# Reading a helical binder on an Rrf2-family regulator, one variant at a time

The binder covers a mostly polar patch of its target, a bacterial Rrf2 family transcriptional regulator. The patch combines the end of a helix, a glycine-containing turn, the strand that follows and a second helical stretch nearby. Acidic and basic side chains sit close together here, with a few greasy ones between them. Proteins of this family typically bind DNA and control gene expression.

Nothing here was measured in a laboratory: the structures and the effects on binding are all computed predictions.

Target sequence: MKLITRNTDYAVRALCYIAEQKQEVISGDQLVKSLEMPRSFLRKILQTLNKEGFLNSSKGKGGGFALAVSAGEITLTDVMKIFQGPIRLSEHKFKKSDCPYISDCLLKKKIDEIEKEVIAKLKAITISSILKKGDKGK

Starting binder sequence: GLSEKEFKRLMKLLLRLMRRILRKPSDDEKSYSELRRAYNRIKRKAQQNGRFRISEKDIKTIEKLKKKHKEDEKEFNEILKAMKKLNQ

Modelled complex:
């Protein structure tokens, strides 16, 4: 089980890189060079981020990508839901009726509690908080 | 100017509503997709011609989603007010 998929990881890296730069608009070429990702794959990531309202794109000389919202407003869970879907730490093969023994229901309850805590921690992570010092010290 | 300020405010309101729907436990993928498409239509039109008028299609989309999401009525009304102001 992977908590963060490859697509989510790349999307977060792209957002962090853009948020870290002094210039507001970052070219696609600069992103390809700096993130060391396959160009076609990174392009798909950036197009999704633009469509989903994390980035704005511009064309022509001096064009590229800029954050559409502040880095402090982009949560890790927002990005995860876009690129990998609803956050689940375990498979969804159990309804309550699928617990034939009391120990199975007790185990599921404990796992659900852990899942809630993990989700709460992930919701607290923003692009700004990943870059850390700047946002927490502000 | 003022029209650009109001447009940027509208775009922020739309993004906040998109995140609000995205973050709900019971995912309404259709409503999210409709709102996202409206957001992108509005953004693309402003980029193409620099005008900030909101189409009737987009206003009706927001009104439709408002009826479906009564728990978010305040947020939808704020967006509709911003859209109306831009069309004055």
């Amino acid at each position: 089980m992977k908590l963060i998929t490859r697509n989510t990881d790349y999307a977060v890296r792209a957002l962090c890189y853009i948020a870290e730069q002094k210039q507001e608009v970052i070219s696609g070429d600069q992103l390809v060079k700096s993130l060391e990702m396959p160009r076609s794959f990174l392009r798909k990531i950036l197009q999704t981020l633009n469509k989903e309202g994390f980035l704005n794109s511009s064309k022509g000389k001096g064009g590229g990508f800029a954050l559409a919202v502040s880095a402090g407003e982009i949560t890790l869970t927002d990005v995860m839901k876009i690129f990998q879907g609803p956050i689940r730490l375990s498979e969804h093969k159990f309804k309550k009726s699928d617990c034939p023994y009391i120990s199975d229901c007790l185990l599921k309850k404990k796992i659900d509690e852990i899942e809630k805590e993990v989700i709460a921690k992930l919701k607290a992570i923003t692009i700004s908080s990943i870059l850390k010092k700047g946002d927490k010290g502000k | 100017g003022l029209s650009e300020k109001e447009f940027k405010r509208l775009m922020k309101l739309l993004l906040r509503l998109m995140r609000r729907i995205l973050r709900k436990p019971s995912d309404d993928e259709k409503s999210y997709s409709e709102l996202r498409r409206a957001y992108n239509r509005i953004k693309r039109k402003a980029q193409q011609n620099g005008r900030f008028r909101i189409s009737e299609k987009d206003i009706k989309t927001i009104e439709k989603l408002k009826k479906k999401h009564k728990e978010d009525e305040k947020e939808f009304n704020e967006i509709l007010k911003a859209m109306k102001k831009l069309n004055q």

On the target, Asn50, Lys51 and Glu52 lead through Gly53 and Phe54 into the strand Leu55-Asn56-Ser57. Glu73, Asp78, Lys81 and Ile82 form the neighboring area. The binder, an 88-residue minibinder, meets this surface with its first two helices. Helix 1 uses Leu15, Arg19, Leu22 and Arg23; helix 2 uses Tyr32, Arg36, Tyr39, Asn40, Lys43 and Gln47. The starting design is the first reference, and each variant is compared with the reference of its moment.

1. Verdict on the P25G + Y39R + K43Q variant: a much impaired binder, by prediction. The reference stays. Pro25, in the loop between the helices, has no steady target contact. On helix 2, Tyr39 lies against target Gly53, while Lys43 hydrogen-bonds to Asn50 and Asn56. The variant has no reliable modelled placement, so its new contacts cannot be read. Glycine is more flexible than proline and may loosen the loop, but three replacements arrive together and none can be singled out.

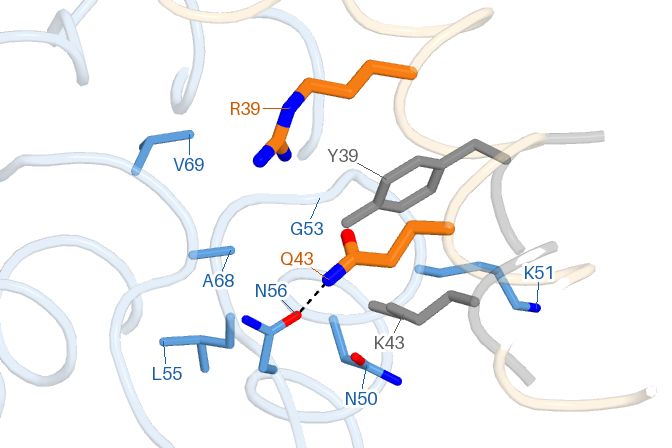
Close-up of K43Q and Y39R, old side chains gray and new ones orange, near target residues Asn50, Gly53 and Asn56 in blue. These views use one predicted model apiece and draw its polar contacts as dashes; the discussion ignores those that don't recur across predictions.

2. Predicted binding to the target after R23K + K24A + K43Y is, tentatively, much reduced. The reference is unchanged. Arg23 forms a salt bridge with target Asp78, Lys24 offers a backbone hydrogen bond to Lys81, and Lys43 holds Asn50 and Asn56. No dependable pose emerges for the variant. Tyrosine puts a bulky ring where a slim, flexible lysine was, which may be hard to fit; the three effects remain entangled.

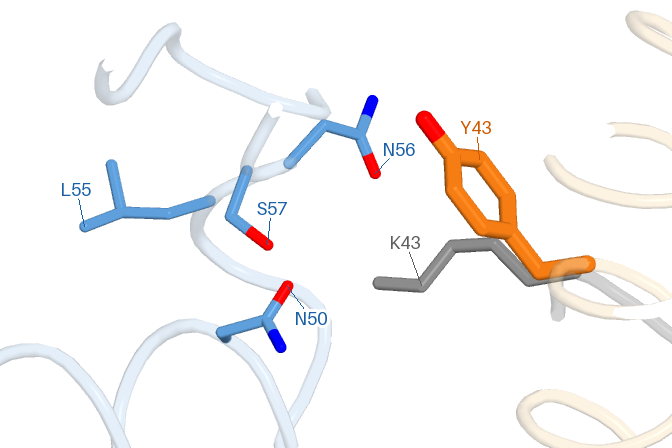
Close-up of K43Y, laid onto the earlier design's pose, near target residues Asn50, Asn56 and Ser57.

3. The Y32F + Y39R + K43Q variant shows much reduced predicted binding, and the reference remains in place. Tyr32, early in helix 2, hydrogen-bonds to target Glu52 and rests on Ile82. Phenylalanine keeps the ring but lacks the hydroxyl, so losing the Glu52 bond is one plausible cost. The model again gives no trustworthy placement, and the other two replacements could matter as much.

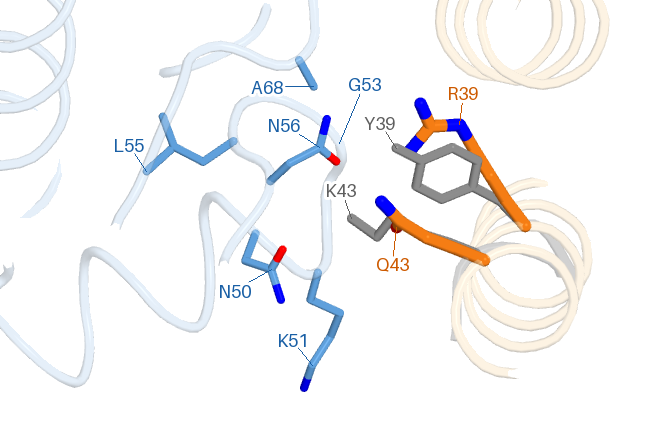
Close-up of Y39R and K43Q, laid onto the earlier design's pose, near target residues Asn50, Gly53 and Asn56.

4. Verdict on the K12E variant: an equivalent binder, as predicted. It is not carried forward. Residue 12 is on helix 1 and has no steady target contact as either lysine or glutamate. That probably explains why even a reversal of charge has so little effect.

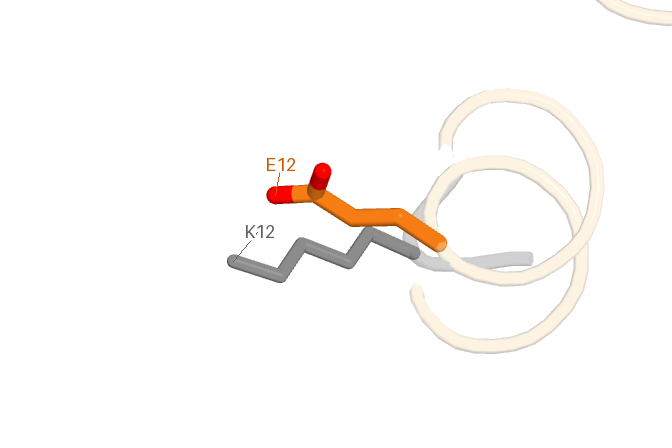
Close-up of K12E on helix 1, with no target residue near enough to be drawn.

5. Predicted binding to the target after K43Q is, tentatively, much reduced, so the reference stays. Here the replacement stands alone. Lys43 reaches the Asn50 backbone and the side chains of Asn50 and Asn56; with glutamine, the modelled complex is no longer reliable. Glutamine is shorter and uncharged, and in this setting it may not span the same contacts. This single change could account for much of the fall in the two earlier variants that carry it.

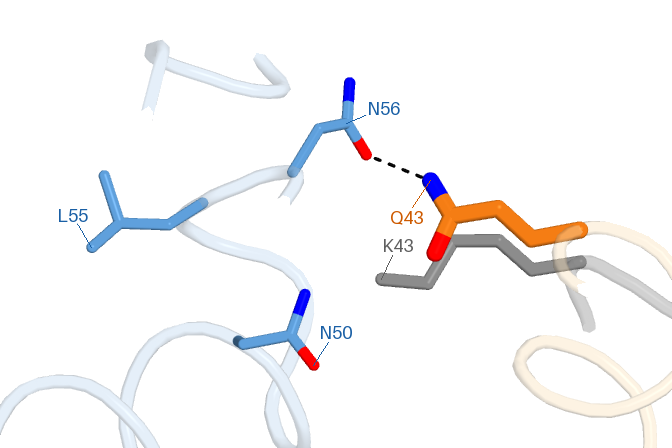
Close-up of K43Q on helix 2, near target residues Asn50, Leu55 and Asn56.

6. The R19W + L22H + R23K variant shows much reduced predicted binding. The reference does not move. Arg19 hydrogen-bonds to the backbone of target Glu52 and Gly53 and lies on Phe54. Leu22 covers Asp78, Lys81 and Ile82, and Arg23 pairs with Asp78. The variant's contacts cannot be read with confidence. Tryptophan's large, rigid ring may fit poorly at position 19, though nothing here separates the three changes.

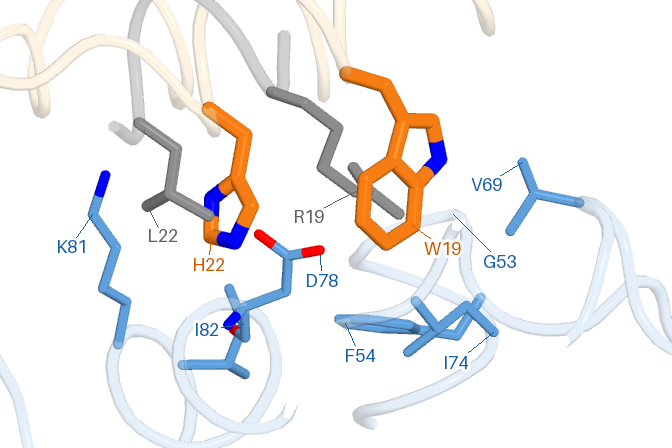
Close-up of R19W and L22H on helix 1, near target residues Gly53, Phe54, Asp78 and Lys81.

7. Verdict on the R36E variant: a much impaired binder, by prediction. The reference is kept. Arg36, on helix 2, forms a salt bridge with target Glu52 and lies along Lys51. Glutamate reverses the charge, so attraction to Glu52 would likely become repulsion. The model finds no dependable pose, which leaves any replacement contact with Lys51 unknown.

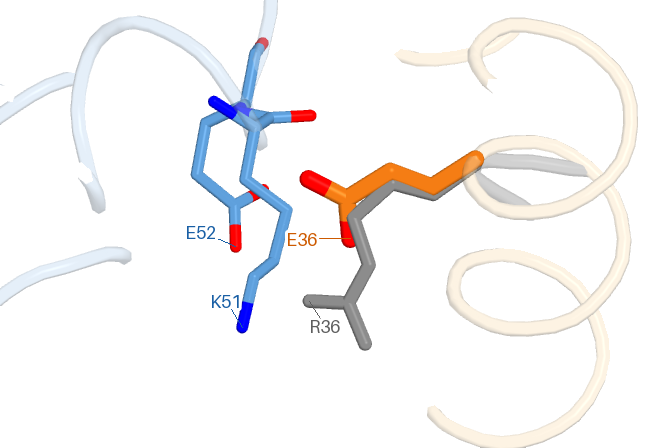
Close-up of R36E, laid onto the earlier design's pose, near target residues Lys51 and Glu52.

8. Predicted binding to the target after Y39R is, tentatively, reduced, and the reference stands. The fall is plain rather than large. Tyr39 lies against target Gly53; Arg39 makes only a marginal contact there. Nearby, Asn40 no longer rests on Lys51, and Lys43 loses its hydrogen bonds to Asn50. Exchanging a flat aromatic ring for a long, charged chain probably disturbs this tightly shared region.

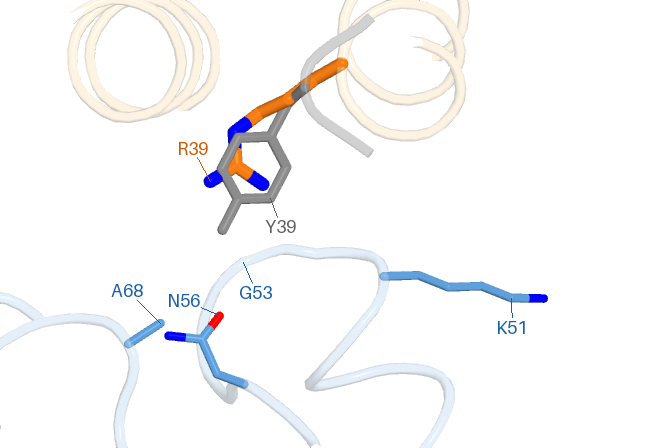
Close-up of Y39R on helix 2, near target residues Lys51, Gly53 and Asn56.

9. The L15S + R19L + Y39R variant shows improved predicted binding and becomes the new reference. Leu15 had been lying on target Gly53 and Val69; Ser15 instead hydrogen-bonds to the Gly53 backbone. Leu19 gives up the arginine's hydrogen bonds but covers Phe54 and Asp78. Arg39 now bonds to Asn56 and the Asn50 backbone, while Lys43 loses Asn56. Arg16 also gains a salt bridge with Glu73. Smaller side chains on helix 1 may let the helices settle differently, making room for Arg39, but the gain belongs to the trio.

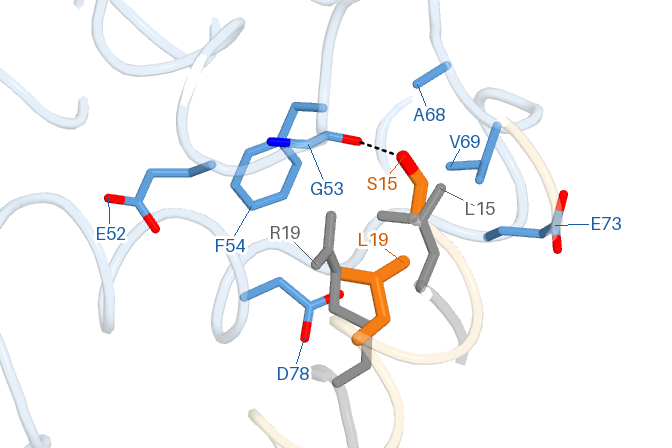
Close-up of R19L and L15S on helix 1, near target residues Gly53, Phe54, Glu73 and Asp78.

10. Verdict on the Q47N variant: an equivalent binder, as predicted. The reference, now carrying L15S + R19L + Y39R, is retained. Gln47, late in helix 2, hydrogen-bonds to the backbone of target Ser57. Asparagine is one carbon shorter and makes no steady contact, probably for want of reach. The model treats this lost bond as affordable.

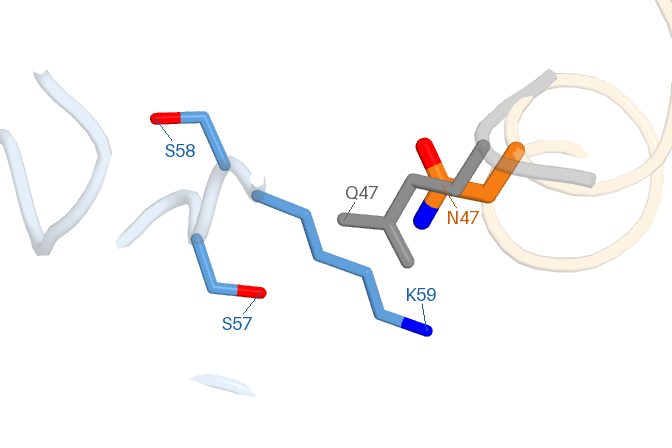
Close-up of Q47N on helix 2, near target residues Ser57, Ser58 and Lys59.

11. Predicted binding to the target after K70P is, tentatively, unchanged, and the replacement is not carried forward. Residue 70 lies in a loop away from the interface, and neither lysine nor proline touches the target steadily. Its distance from the contact surface likely explains the result.

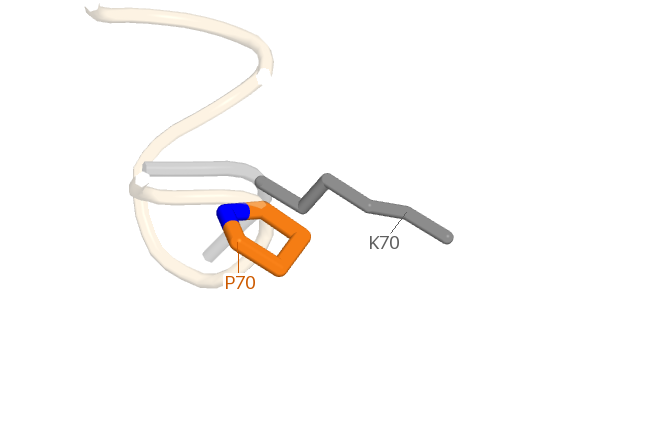
Close-up of K70P in a binder loop, with no target residue near enough to be drawn.

12. The K43Q variant shows improved predicted binding and becomes the new reference. Gln43 keeps a hydrogen bond to target Asn50 and adds one to the Ser57 backbone, giving up the lysine's bond to the Asn50 backbone. Elsewhere, Lys8 pairs with Glu24, Met11 reaches Asn56, and Gln47 gains a bond to the Ser57 side chain. The same replacement was heavily penalized in the starting design. With Arg39 now holding Asn56, a shorter neutral side chain may suit this spot better, although the contacts do not prove which earlier change makes the difference.

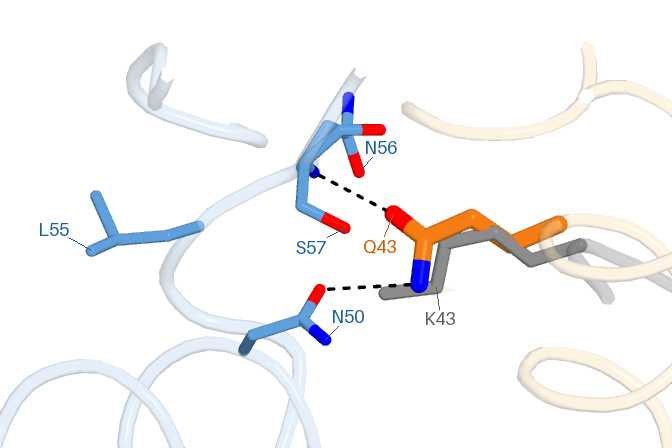
Close-up of K43Q on helix 2, near target residues Asn50, Asn56 and Ser57.

13. Verdict on the K8S variant: an equivalent binder, as predicted. The reference, now including K43Q, stays. Lys8, near the start of helix 1, forms a salt bridge with target Glu24. Serine is short and uncharged, so the pairing disappears. Its loss appears to cost little, perhaps because the rest of the interface carries the binding.

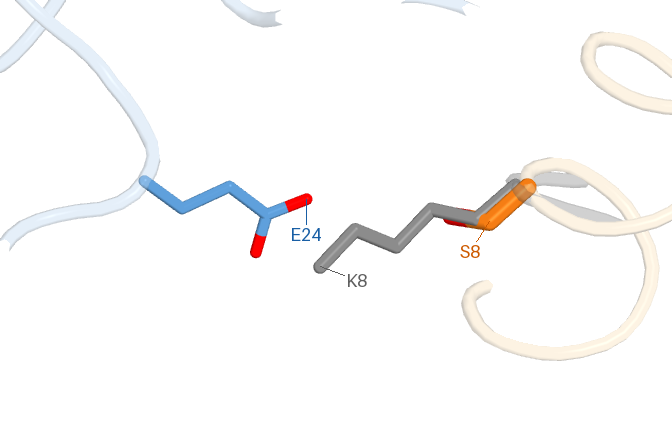
Close-up of K8S on helix 1, near target residue Glu24.

14. Predicted binding to the target after L19Y + L22K + N40E is, tentatively, much reduced, leaving the reference in place. Leu19 covers target Phe54 and Asp78, Leu22 covers Asp78, Lys81 and Ile82, and Asn40 hydrogen-bonds to the Lys51 backbone. No reliable placement survives. Tyrosine's greater bulk may not fit at position 19, but the combination hides each separate contribution.

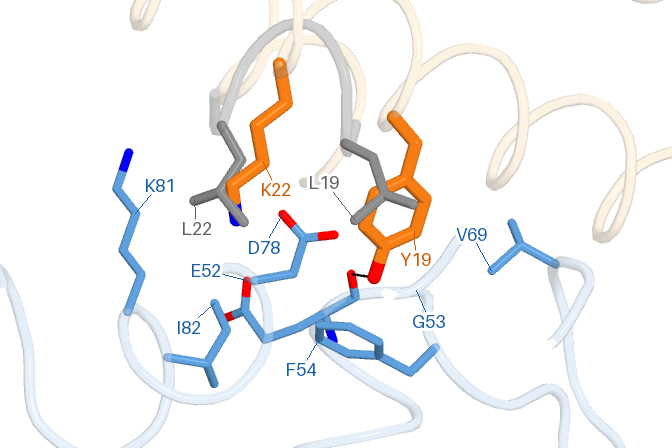
Close-up of L19Y and L22K on helix 1, near target residues Phe54, Asp78, Lys81 and Ile82.

15. The L22K variant shows unchanged predicted binding, and the reference is kept. Lysine loses leucine's side-chain contacts with target Asp78, Lys81 and Ile82. The residue's backbone hydrogen bond to Lys81 persists, which may help explain the tolerance. On its own, then, this replacement does not reproduce the collapse of the previous variant.

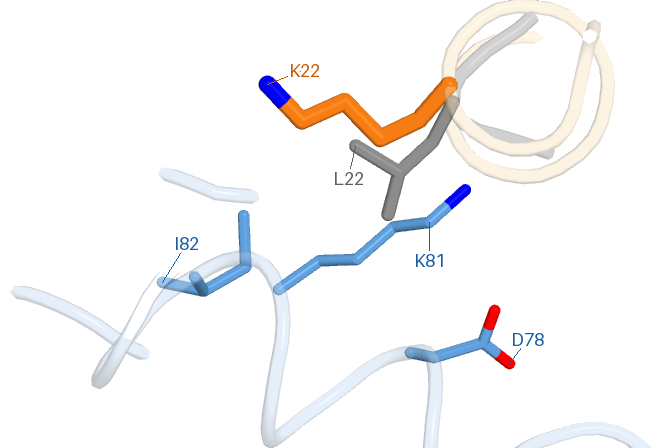
Close-up of L22K on helix 1, near target residues Asp78, Lys81 and Ile82.

16. Verdict on the S15L + L19R + Q43R variant: a much impaired binder, by prediction. The reference holds. Two replacements restore residues of the starting design; the third is new. At stake are Ser15's bond to the target Gly53 backbone, Leu19's cover of Phe54 and Asp78, and Gln43's bonds to Asn50 and Ser57. The pose is unreliable. Arginine is longer than glutamine and charged, so it may crowd position 43, but the blame cannot be divided.

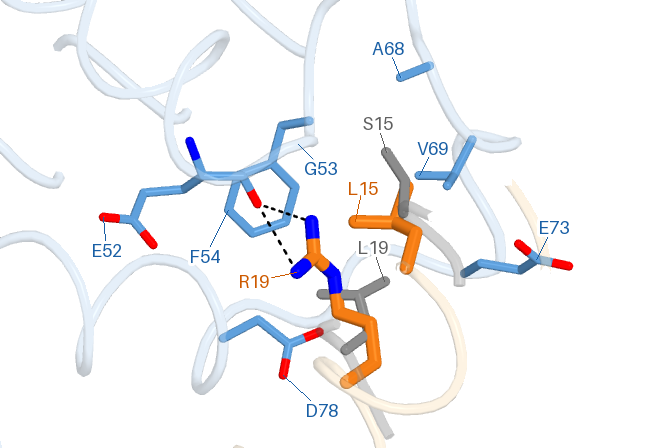
Close-up of L19R and S15L on helix 1, near target residues Gly53, Phe54, Val69 and Asp78.

17. Predicted binding to the target after R16I + L22Y + Q47E is, tentatively, much reduced, so the reference remains. Ile16 cannot replace Arg16's salt bridge with target Glu73, a likely cost since it has no charge. Tyr22 still touches Lys81 and Ile82 but leaves Asp78. Glu47 keeps the Ser57 side chain and Lys59, yet loses the Ser57 backbone. Met11 and Lys12 also lose their contacts with Asn56 and Val69. The share of each replacement is unresolved.

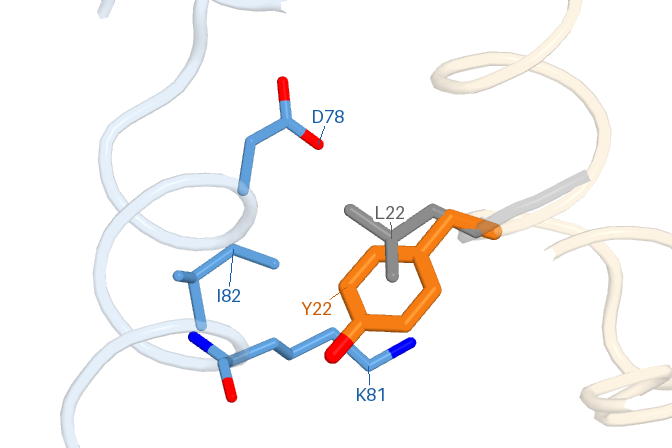
Close-up of L22Y on helix 1, near target residues Asp78, Lys81 and Ile82.

18. The N40Q variant shows unchanged predicted binding and is not carried forward. Asn40 hydrogen-bonds to the backbone of target Lys51; the longer Gln40 only grazes that residue. Ser15 gains contact with Gly53, while Arg16 keeps its salt bridge with Glu73 but rests on it less closely. These small exchanges may roughly cancel.

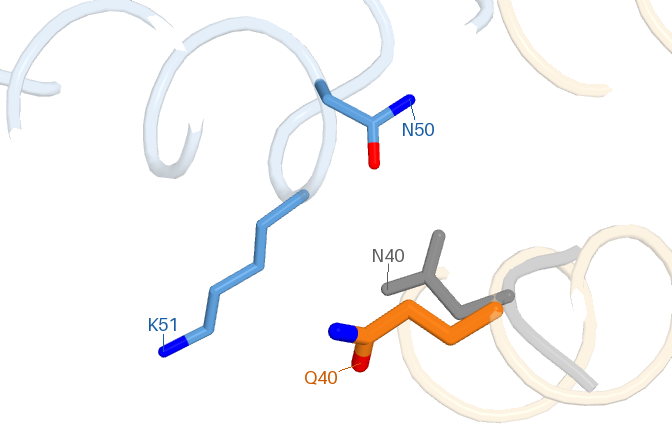
Close-up of N40Q on helix 2, near target residues Asn50 and Lys51.

The overall best is the starting design with L15S + R19L + Y39R + K43Q. Its binding is predicted to be far better than the start's, with a confidently modelled interface.

Final binder sequence: GLSEKEFKRLMKLLSRLMLRILRKPSDDEKSYSELRRARNRIQRKAQQNGRFRISEKDIKTIEKLKKKHKEDEKEFNEILKAMKKLNQ

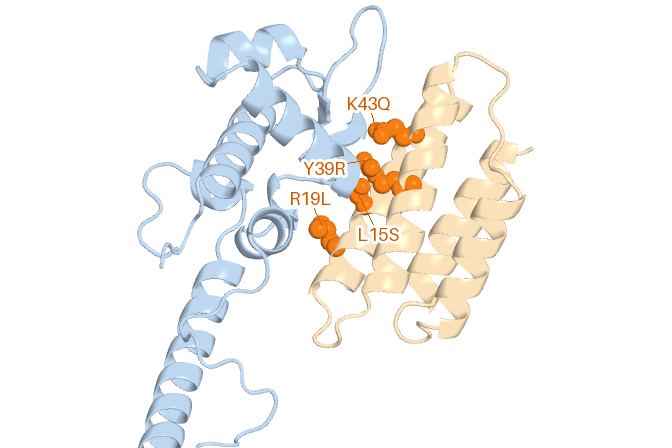
The whole final complex, target in pale blue and binder in pale orange, with the side chains that differ from the start as orange spheres.

**What this target wants from a binder**

The predictions favor a polar, well-matched helix 2 over the target's Asn50-Ser57 stretch. Position 36 should stay basic opposite Glu52; an acid there is the clearest single change to avoid. Position 39 favors arginine only in the right company: alone it weakens the starting design, but beside Ser15 and Leu19 it belongs to a better one. Position 43 is equally dependent on context, with glutamine harmful at first and helpful later. Tyrosine and arginine there appear only in failed combinations, so they are cautions rather than proven faults. Tyr32's hydroxyl looks worth keeping near Glu52, though it was never tested alone.

On helix 1, the predictions favor a small polar residue at 15 and a compact greasy one at 19, as a pair within a successful trio. Bulky aromatics at 19 appear only in failing combinations. A basic residue at 16 is a sensible match for Glu73, and one at 23 for Asp78, but neither position has been isolated.

Other positions look forgiving in the settings tested: serine at 8, lysine at 22, glutamine at 40 and asparagine at 47 all leave predicted binding about the same, despite lost contacts. The broader lesson is to match charge and size to the local surface, and to retest a replacement when its neighbors change.